The target is a DinB family protein from Spirosoma.

Target sequence: MTTEPIDPLRFPIGPWQPQETYTLADIRQLVDQIRTLPDVYALVLNNATPDDLQKQYRPGSWTVQQLVHHVADMHLLHFFRLKNALVEPGTTTLMVDMNGWAALPEAQNAPISDSVTMLYGVHRRIAFLAGSLQPEELAVTYYHPVRARTLTIPQALSMTVWHGEHHLAHIRLAMQA

Starting binder sequence: MTRRERRARRLFRRVYDYLINNDDEVPPDISREELARRFAHYARYVAGNDPELIAAFLRSPEYRELIR

In silico complex, binder last:
Amino acid sequence: MTTEPIDPLRFPIGPWQPQETYTLADIRQLVDQIRTLPDVYALVLNNATPDDLQKQYRPGSWTVQQLVHHVADMHLLHFFRLKNALVEPGTTTLMVDMNGWAALPEAQNAPISDSVTMLYGVHRRIAFLAGSLQPEELAVTYYHPVRARTLTIPQALSMTVWHGEHHLAHIRLAMQA
Amino acid sequence: MTRRERRARRLFRRVYDYLINNDDEVPPDISREELARRFAHYARYVAGNDPELIAAFLRSPEYRELIR
Repeated sequence: MTTEPIDPLRFPIGPWQPQETYTLADIRQLVDQIRTLPDVYALVLNNATPDDLQKQYRPGSWTVQQLVHHVADMHLLHFFRLKNALVEPGTTTLMVDMNGWAALPEAQNAPISDSVTMLYGVHRRIAFLAGSLQPEELAVTYYHPVRARTLTIPQALSMTVWHGEHHLAHIRLAMQA
Repeated sequence: MTRRERRARRLFRRVYDYLINNDDEVPPDISREELARRFAHYARYVAGNDPELIAAFLRSPEYRELIR
């Protein structure tokens, strides 16, 4: 009996795999990746046509337009989770109905440039916050009920990096179709 | 179908859409045991402090068939 491989259209860079521990150098690298990721989104989307925005990375998936808005929305939520963990450590984080959000007319029709602009603001603030933390602050946690695990601040940062790269890969796949 | 049973079916559809119909937080090769655990966890999160709704969800034919 063989194990079926993970579908590369669904998980093109594989699932998120956090480290158990992070060095200060690891955290600096995560912060640098967070700071630069909006530039990569802007570059990839620079000349996207209206047809490009309607493309999907697999049959039935979100479109490029929905993906861009989703990434901006979720990274703002990721920023709020970090702040809430620092103020109220150990609490269960807020989950949202991502499919419900993506179905809203705004997610399907609003200009993607607004969400690229939002990514710059959000990612700069995440990077500033993360760069300002002392070791004891980096050790605070929150609980993620869908992933069914407790996350430290560096693990949450790695999730933001992975999530941004994950959906960037979906966008690249869709635009090549 | 009772009101509680209708709510349990709506909860199931919401949990299913989030955990199965999403290329984001749940890998497609998740074991049935881990999937069952996550269904129960997320259902409790969505339902809040409604133990009768959770019990109806966990006993529903849709949930039992999915994770059998």

Every structure and every effect on binding below is computed, a judgment of a predicted interface rather than a measurement.

## Design 1: N21F/E25Y

With N21F/E25Y, the modelled interface improves. The starting binder cannot be placed reliably on the target. Now Phe21, in helix 1, hydrogen-bonds through its backbone to target Arg58, and Tyr25, in the following loop, rests against target Met98, His144, Val146 and Arg147. A ring plausibly suits this partly nonpolar patch better than glutamate, though neither mutation is tested alone. This becomes the baseline.

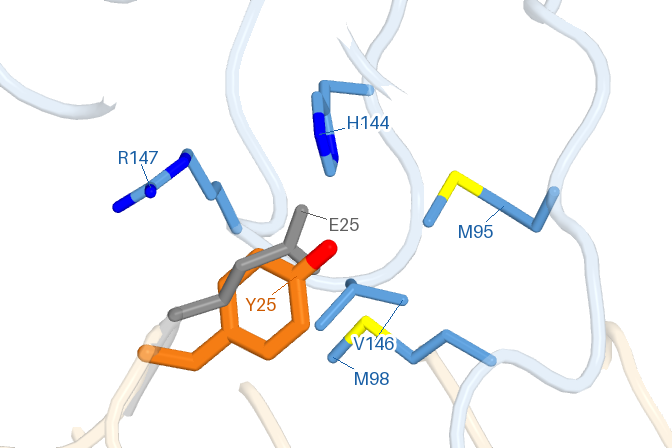
E25Y beside target Met98, His144, Val146 and Arg147, with the old side chain gray, the new one orange and target residues blue. The close-ups each come from a single predicted structure, whose polar contacts are dashed; the description keeps to bonds found in a majority of the models.

## Design 2: Y18V/N22S

Y18V/N22S is predicted to boost binding. In helix 1, Tyr18 reached target Met95, Val96, Met98 and Val146; valine keeps only Val146. Loop residue 22 gives up its hydrogen bond to target Asn99, which binder Asp17 now engages, while binder Phe21 gains target Trp62. Smaller side chains may let their neighbors settle better. Both mutations join the baseline.

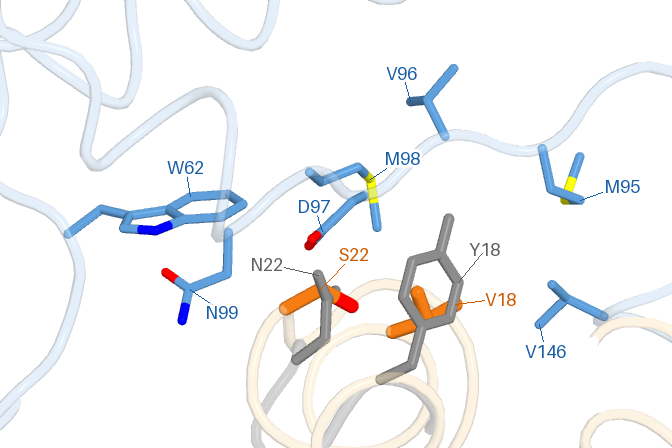
Y18V/N22S near target Met95, Met98, Asn99 and Val146.

## Design 3: I20V/R32F

Predicted affinity is lower for I20V/R32F. Residue 20, in helix 1, keeps its backbone hydrogen bond to target Arg10. In helix 2, Phe32 reaches target Met1, where arginine had no lasting partner. The contacts do not explain the decline, and the baseline stays.

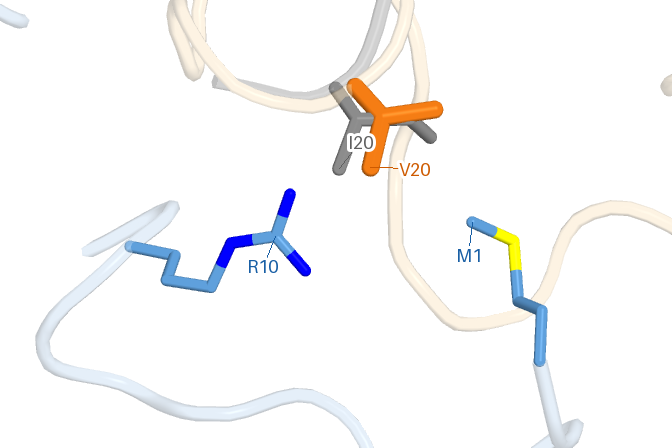
I20V, with target Met1 and Arg10.

## Design 4: D23E/Y25F

The modelled interface deteriorates sharply with D23E/Y25F. In the loop, Glu23 retains aspartate's salt bridges to target Arg10 and Arg58, and Phe25 keeps tyrosine's partners while adding target Met95. However, binder Phe21 loses its bond to target Arg58, and binder Pro28 leaves target Asp7. The longer acid may displace the loop, but the missing hydroxyl could also matter. Neither is kept.

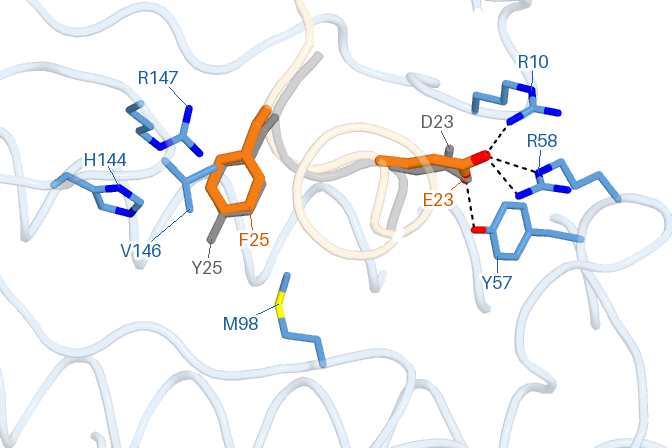
D23E/Y25F among target Arg10, Tyr57, Arg58, Met98 and Arg147.

## Design 5: F21L/S22T

F21L/S22T is predicted to be damaging. Binder Phe21 lay against target Ser61, Trp62 and Asn99 and bonded to Arg58; leucine only grazes Arg58 and Asn99. Thr22 meets target Met98 more firmly than serine did, apparently too little to make up for the ring. The baseline stands.

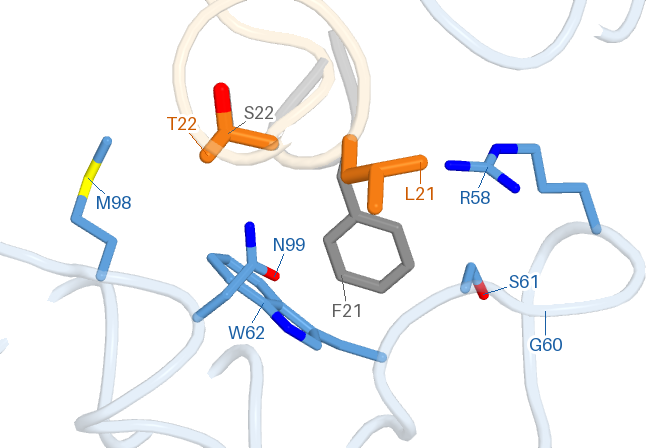
F21L/S22T near target Arg58, Trp62, Met98 and Asn99.

## Design 6: I20V/R32L

For I20V/R32L, the predicted effect is negative. Val20 still bonds to target Arg10, and Leu32, like arginine, finds no regular partner. Binder Phe21 and Pro27 lose target Trp62 and Phe11, respectively. Both designs containing Val20 decline, suggesting that isoleucine's extra bulk helps, but both also remove Arg32. The pair is discarded.

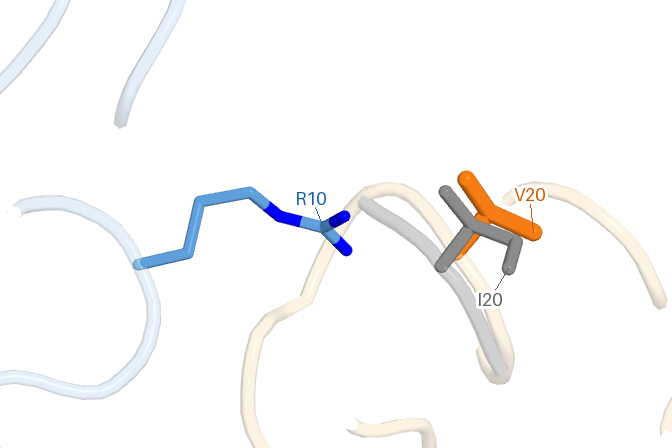
I20V beside target Arg10.

## Design 7: D29E/Y45F

D29E/Y45F diminishes predicted binding. Loop residue Asp29 touched target Ile6, and glutamate loses that contact. In helix 2, Phe45 sits against target Thr92, Met95 and Pro145 just as tyrosine did. The lost Ile6 contact is the visible cost, although the tyrosine hydroxyl may contribute. The baseline is unchanged.

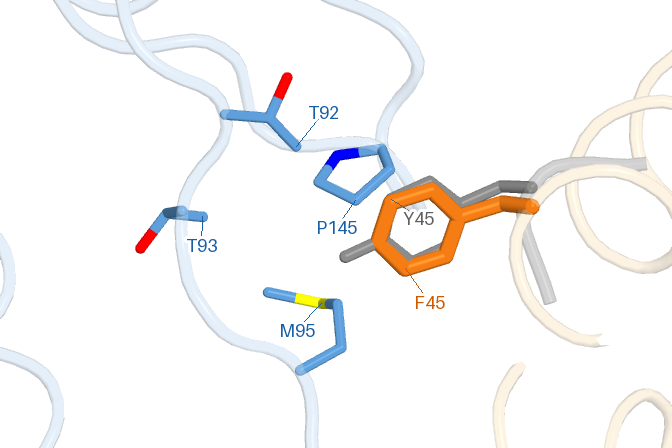
Y45F against target Thr92, Met95 and Pro145.

## Design 8: D23A/D24A

Predicted affinity is far lower with D23A/D24A, and the binder no longer docks reliably. Its Asp23 formed salt bridges with target Arg10 and Arg58 and a hydrogen bond with Tyr57, while its Asp24 hydrogen-bonded to target His163 and His167. Alanine can do none of this, so the acidic pair probably anchors the loop. Both aspartates stay.

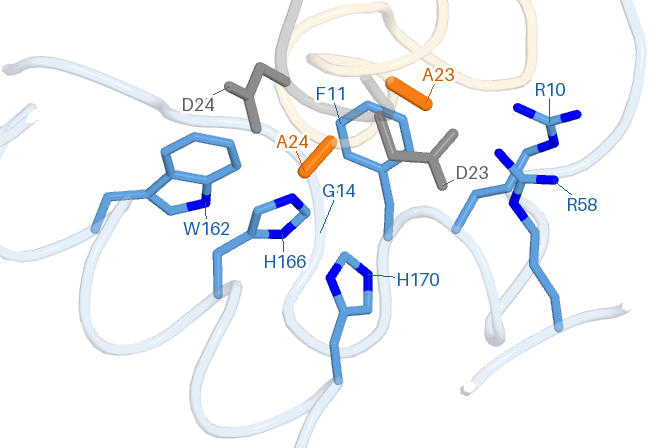
D23A/D24A laid onto the baseline pose, near target Arg10, Arg58, His166 and His170.

## Design 9: V26I/P28F

The modelled interface deteriorates with V26I/P28F. Loop residue 26 only brushes target Phe11 either way. Binder Pro28 nestled against target Ile6, Asp7 and Phe11, whereas phenylalanine merely skims Pro5, Ile6 and Asp7. The large ring may fit this spot poorly. Neither mutation is adopted.

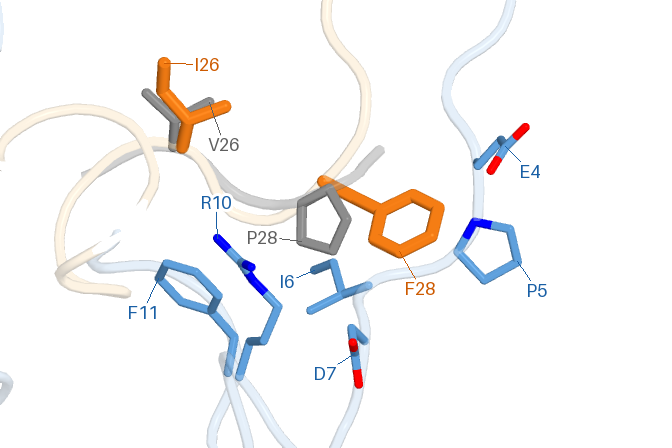
V26I/P28F near target Pro5, Ile6, Asp7 and Phe11.

## Design 10: H41S

H41S is predicted to be strongly advantageous. In helix 2, serine preserves histidine's hydrogen bond to target Tyr143 and its contact with Ala148, and adds a hydrogen bond to the backbone of target Pro145. The small hydroxyl side chain probably lets the helix sit more snugly. Elsewhere, binder Asp24 gains target Met98 and binder Pro27 gains target Pro15, while binder Phe21 leaves target Trp62. H41S enters the baseline.

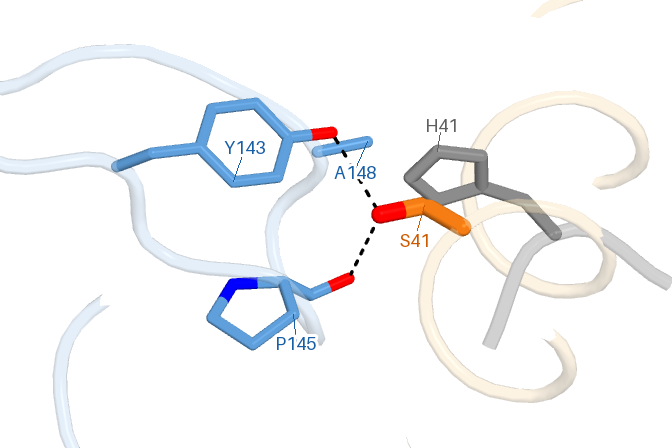
H41S beside target Tyr143, Pro145 and Ala148.

## Design 11: E65R

E65R is predicted to be tolerated, with no real gain. Neither side chain at this helix 4 position engages the target, which likely explains why reversing the charge matters so little. The baseline keeps Glu65.

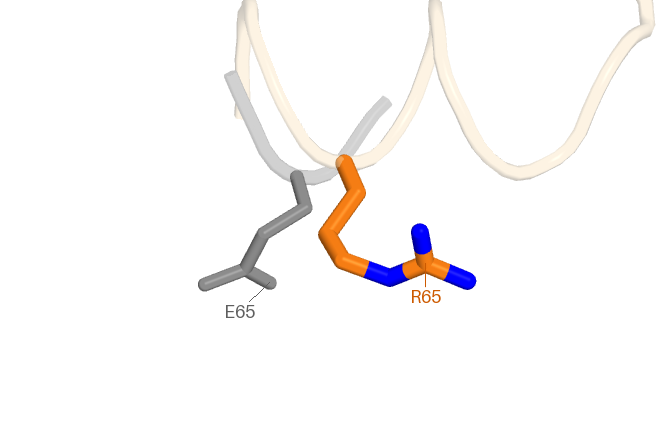
E65R, with no target residue close enough to be drawn.

## Design 12: L35R/F39I

The predicted effect of L35R/F39I is strongly negative. Neither helix 2 position holds a target contact before or after, yet binder Asp17, Leu19 and Pro28 lose contacts with target Asn99, Val146 and Asp7, respectively. Leu35 and Phe39 may support the binder's own core, which a new charge or altered shape could disturb. Both are retained.

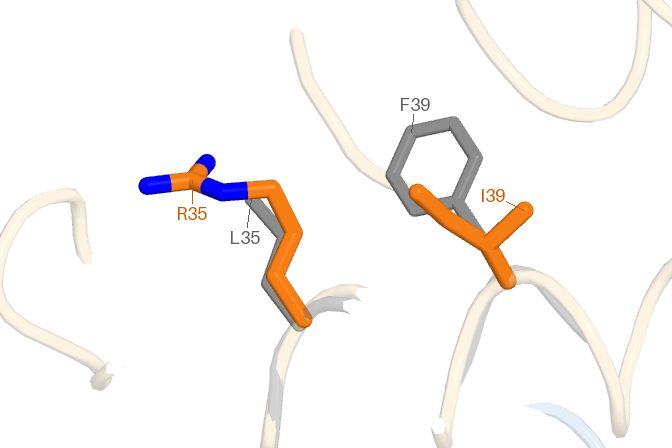
L35R/F39I, with no target residue near enough to show.

## Design 13: L19F/L58R

With L19F/L58R, predicted affinity is lower. In helix 1, Phe19 contacts target Val146 as leucine did, and binder position 58, in helix 3, stays off the interface. Binder Asp17 loses its backbone bond to target Asn99, but other contacts form, so the cause is unclear. The baseline holds.

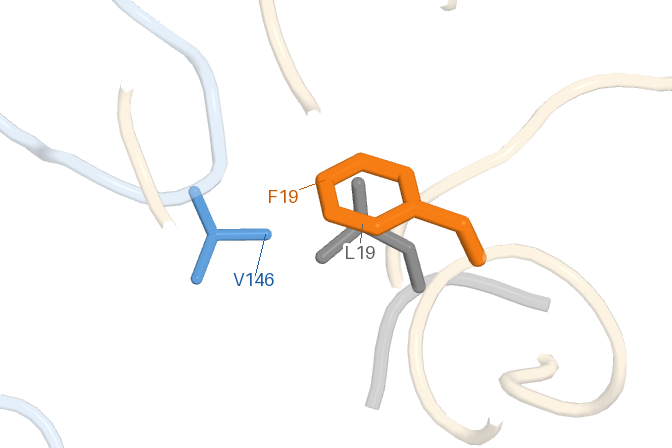
L19F next to target Val146.

## Design 14: L19F/R38S

L19F/R38S is predicted to diminish binding greatly. Phe19 again meets target Val146. In helix 2, Arg38 lay along target Arg147 despite their like charges; serine trades this for a hydrogen bond to the backbone of target Val146. The steeper fall than in design 13 hints that the long arginine is valuable, though R38S is not tested alone. The pair is dropped.

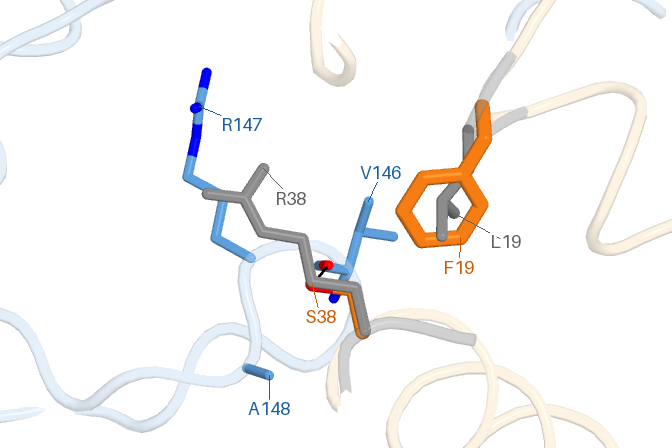
L19F/R38S near target Val146, Arg147 and Ala148.

## Design 15: D17E/P28L

D17E/P28L leaves the modelled interface about as good as before. In helix 1, Glu17 only grazes target Asn99, losing the backbone bond seen with aspartate. Leu28 gives up target Ile6 but stays against Asp7 and adds a backbone hydrogen bond to it. Gains and losses may cancel, and the baseline remains.

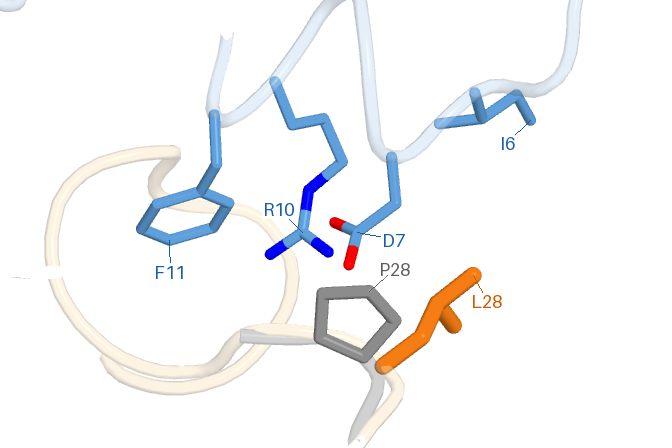
P28L near target Ile6, Asp7, Arg10 and Phe11.

## Design 16: R37K

The predicted effect of R37K is neutral. In helix 2, lysine rests on target Ala148, which arginine only brushed. The swap preserves the charge, and the closer contact appears to add little. It is not carried forward.

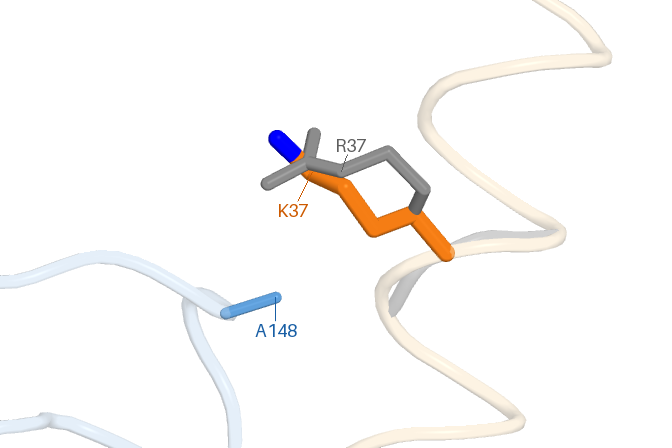
R37K beside target Ala148.

## What the target wants

The best binder is design 10, carrying Y18V/N21F/N22S/E25Y/H41S, with a confident predicted interface far better than the start.

Final sequence: MTRRERRARRLFRRVYDVLIFSDDYVPPDISREELARRFASYARYVAGNDPELIAAFLRSPEYRELIR

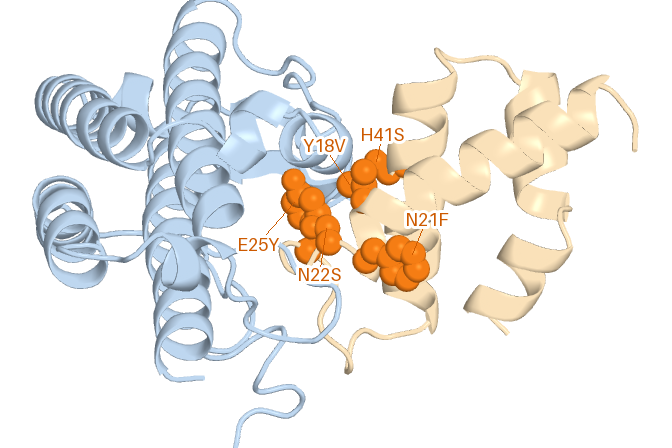
The whole final complex, with the target pale blue, the binder pale orange and side chains that differ from the start as orange spheres.

The predictions favor an acidic loop at the center of the interface. Binder Asp23 pairs with target Arg10 and Arg58, and binder Asp24 hydrogen-bonds to target His70, His163 and His167. Around it they favor aromatic rings at binder positions 21 and 25, the latter against target Met98, His144, Val146 and Arg147, and compact residues at 18 and 22, although all four arrived in pairs.

In helix 2, the clearest preference is for the small, hydrogen-bonding Ser41, facing target Tyr143 and Pro145. Binder Tyr42 and Tyr45 cover target Met95 and Pro145, and the long Arg38 appears worth keeping against target Arg147.

The predictions disfavor removing the two loop aspartates. Less certainly, since these changes also came in pairs, they disfavor lengthening Asp23 or Asp29, shrinking Ile20, placing phenylalanine at 19 or 28, and disturbing Leu35, Phe39 or Leu58, which may support the binder's fold without touching the target.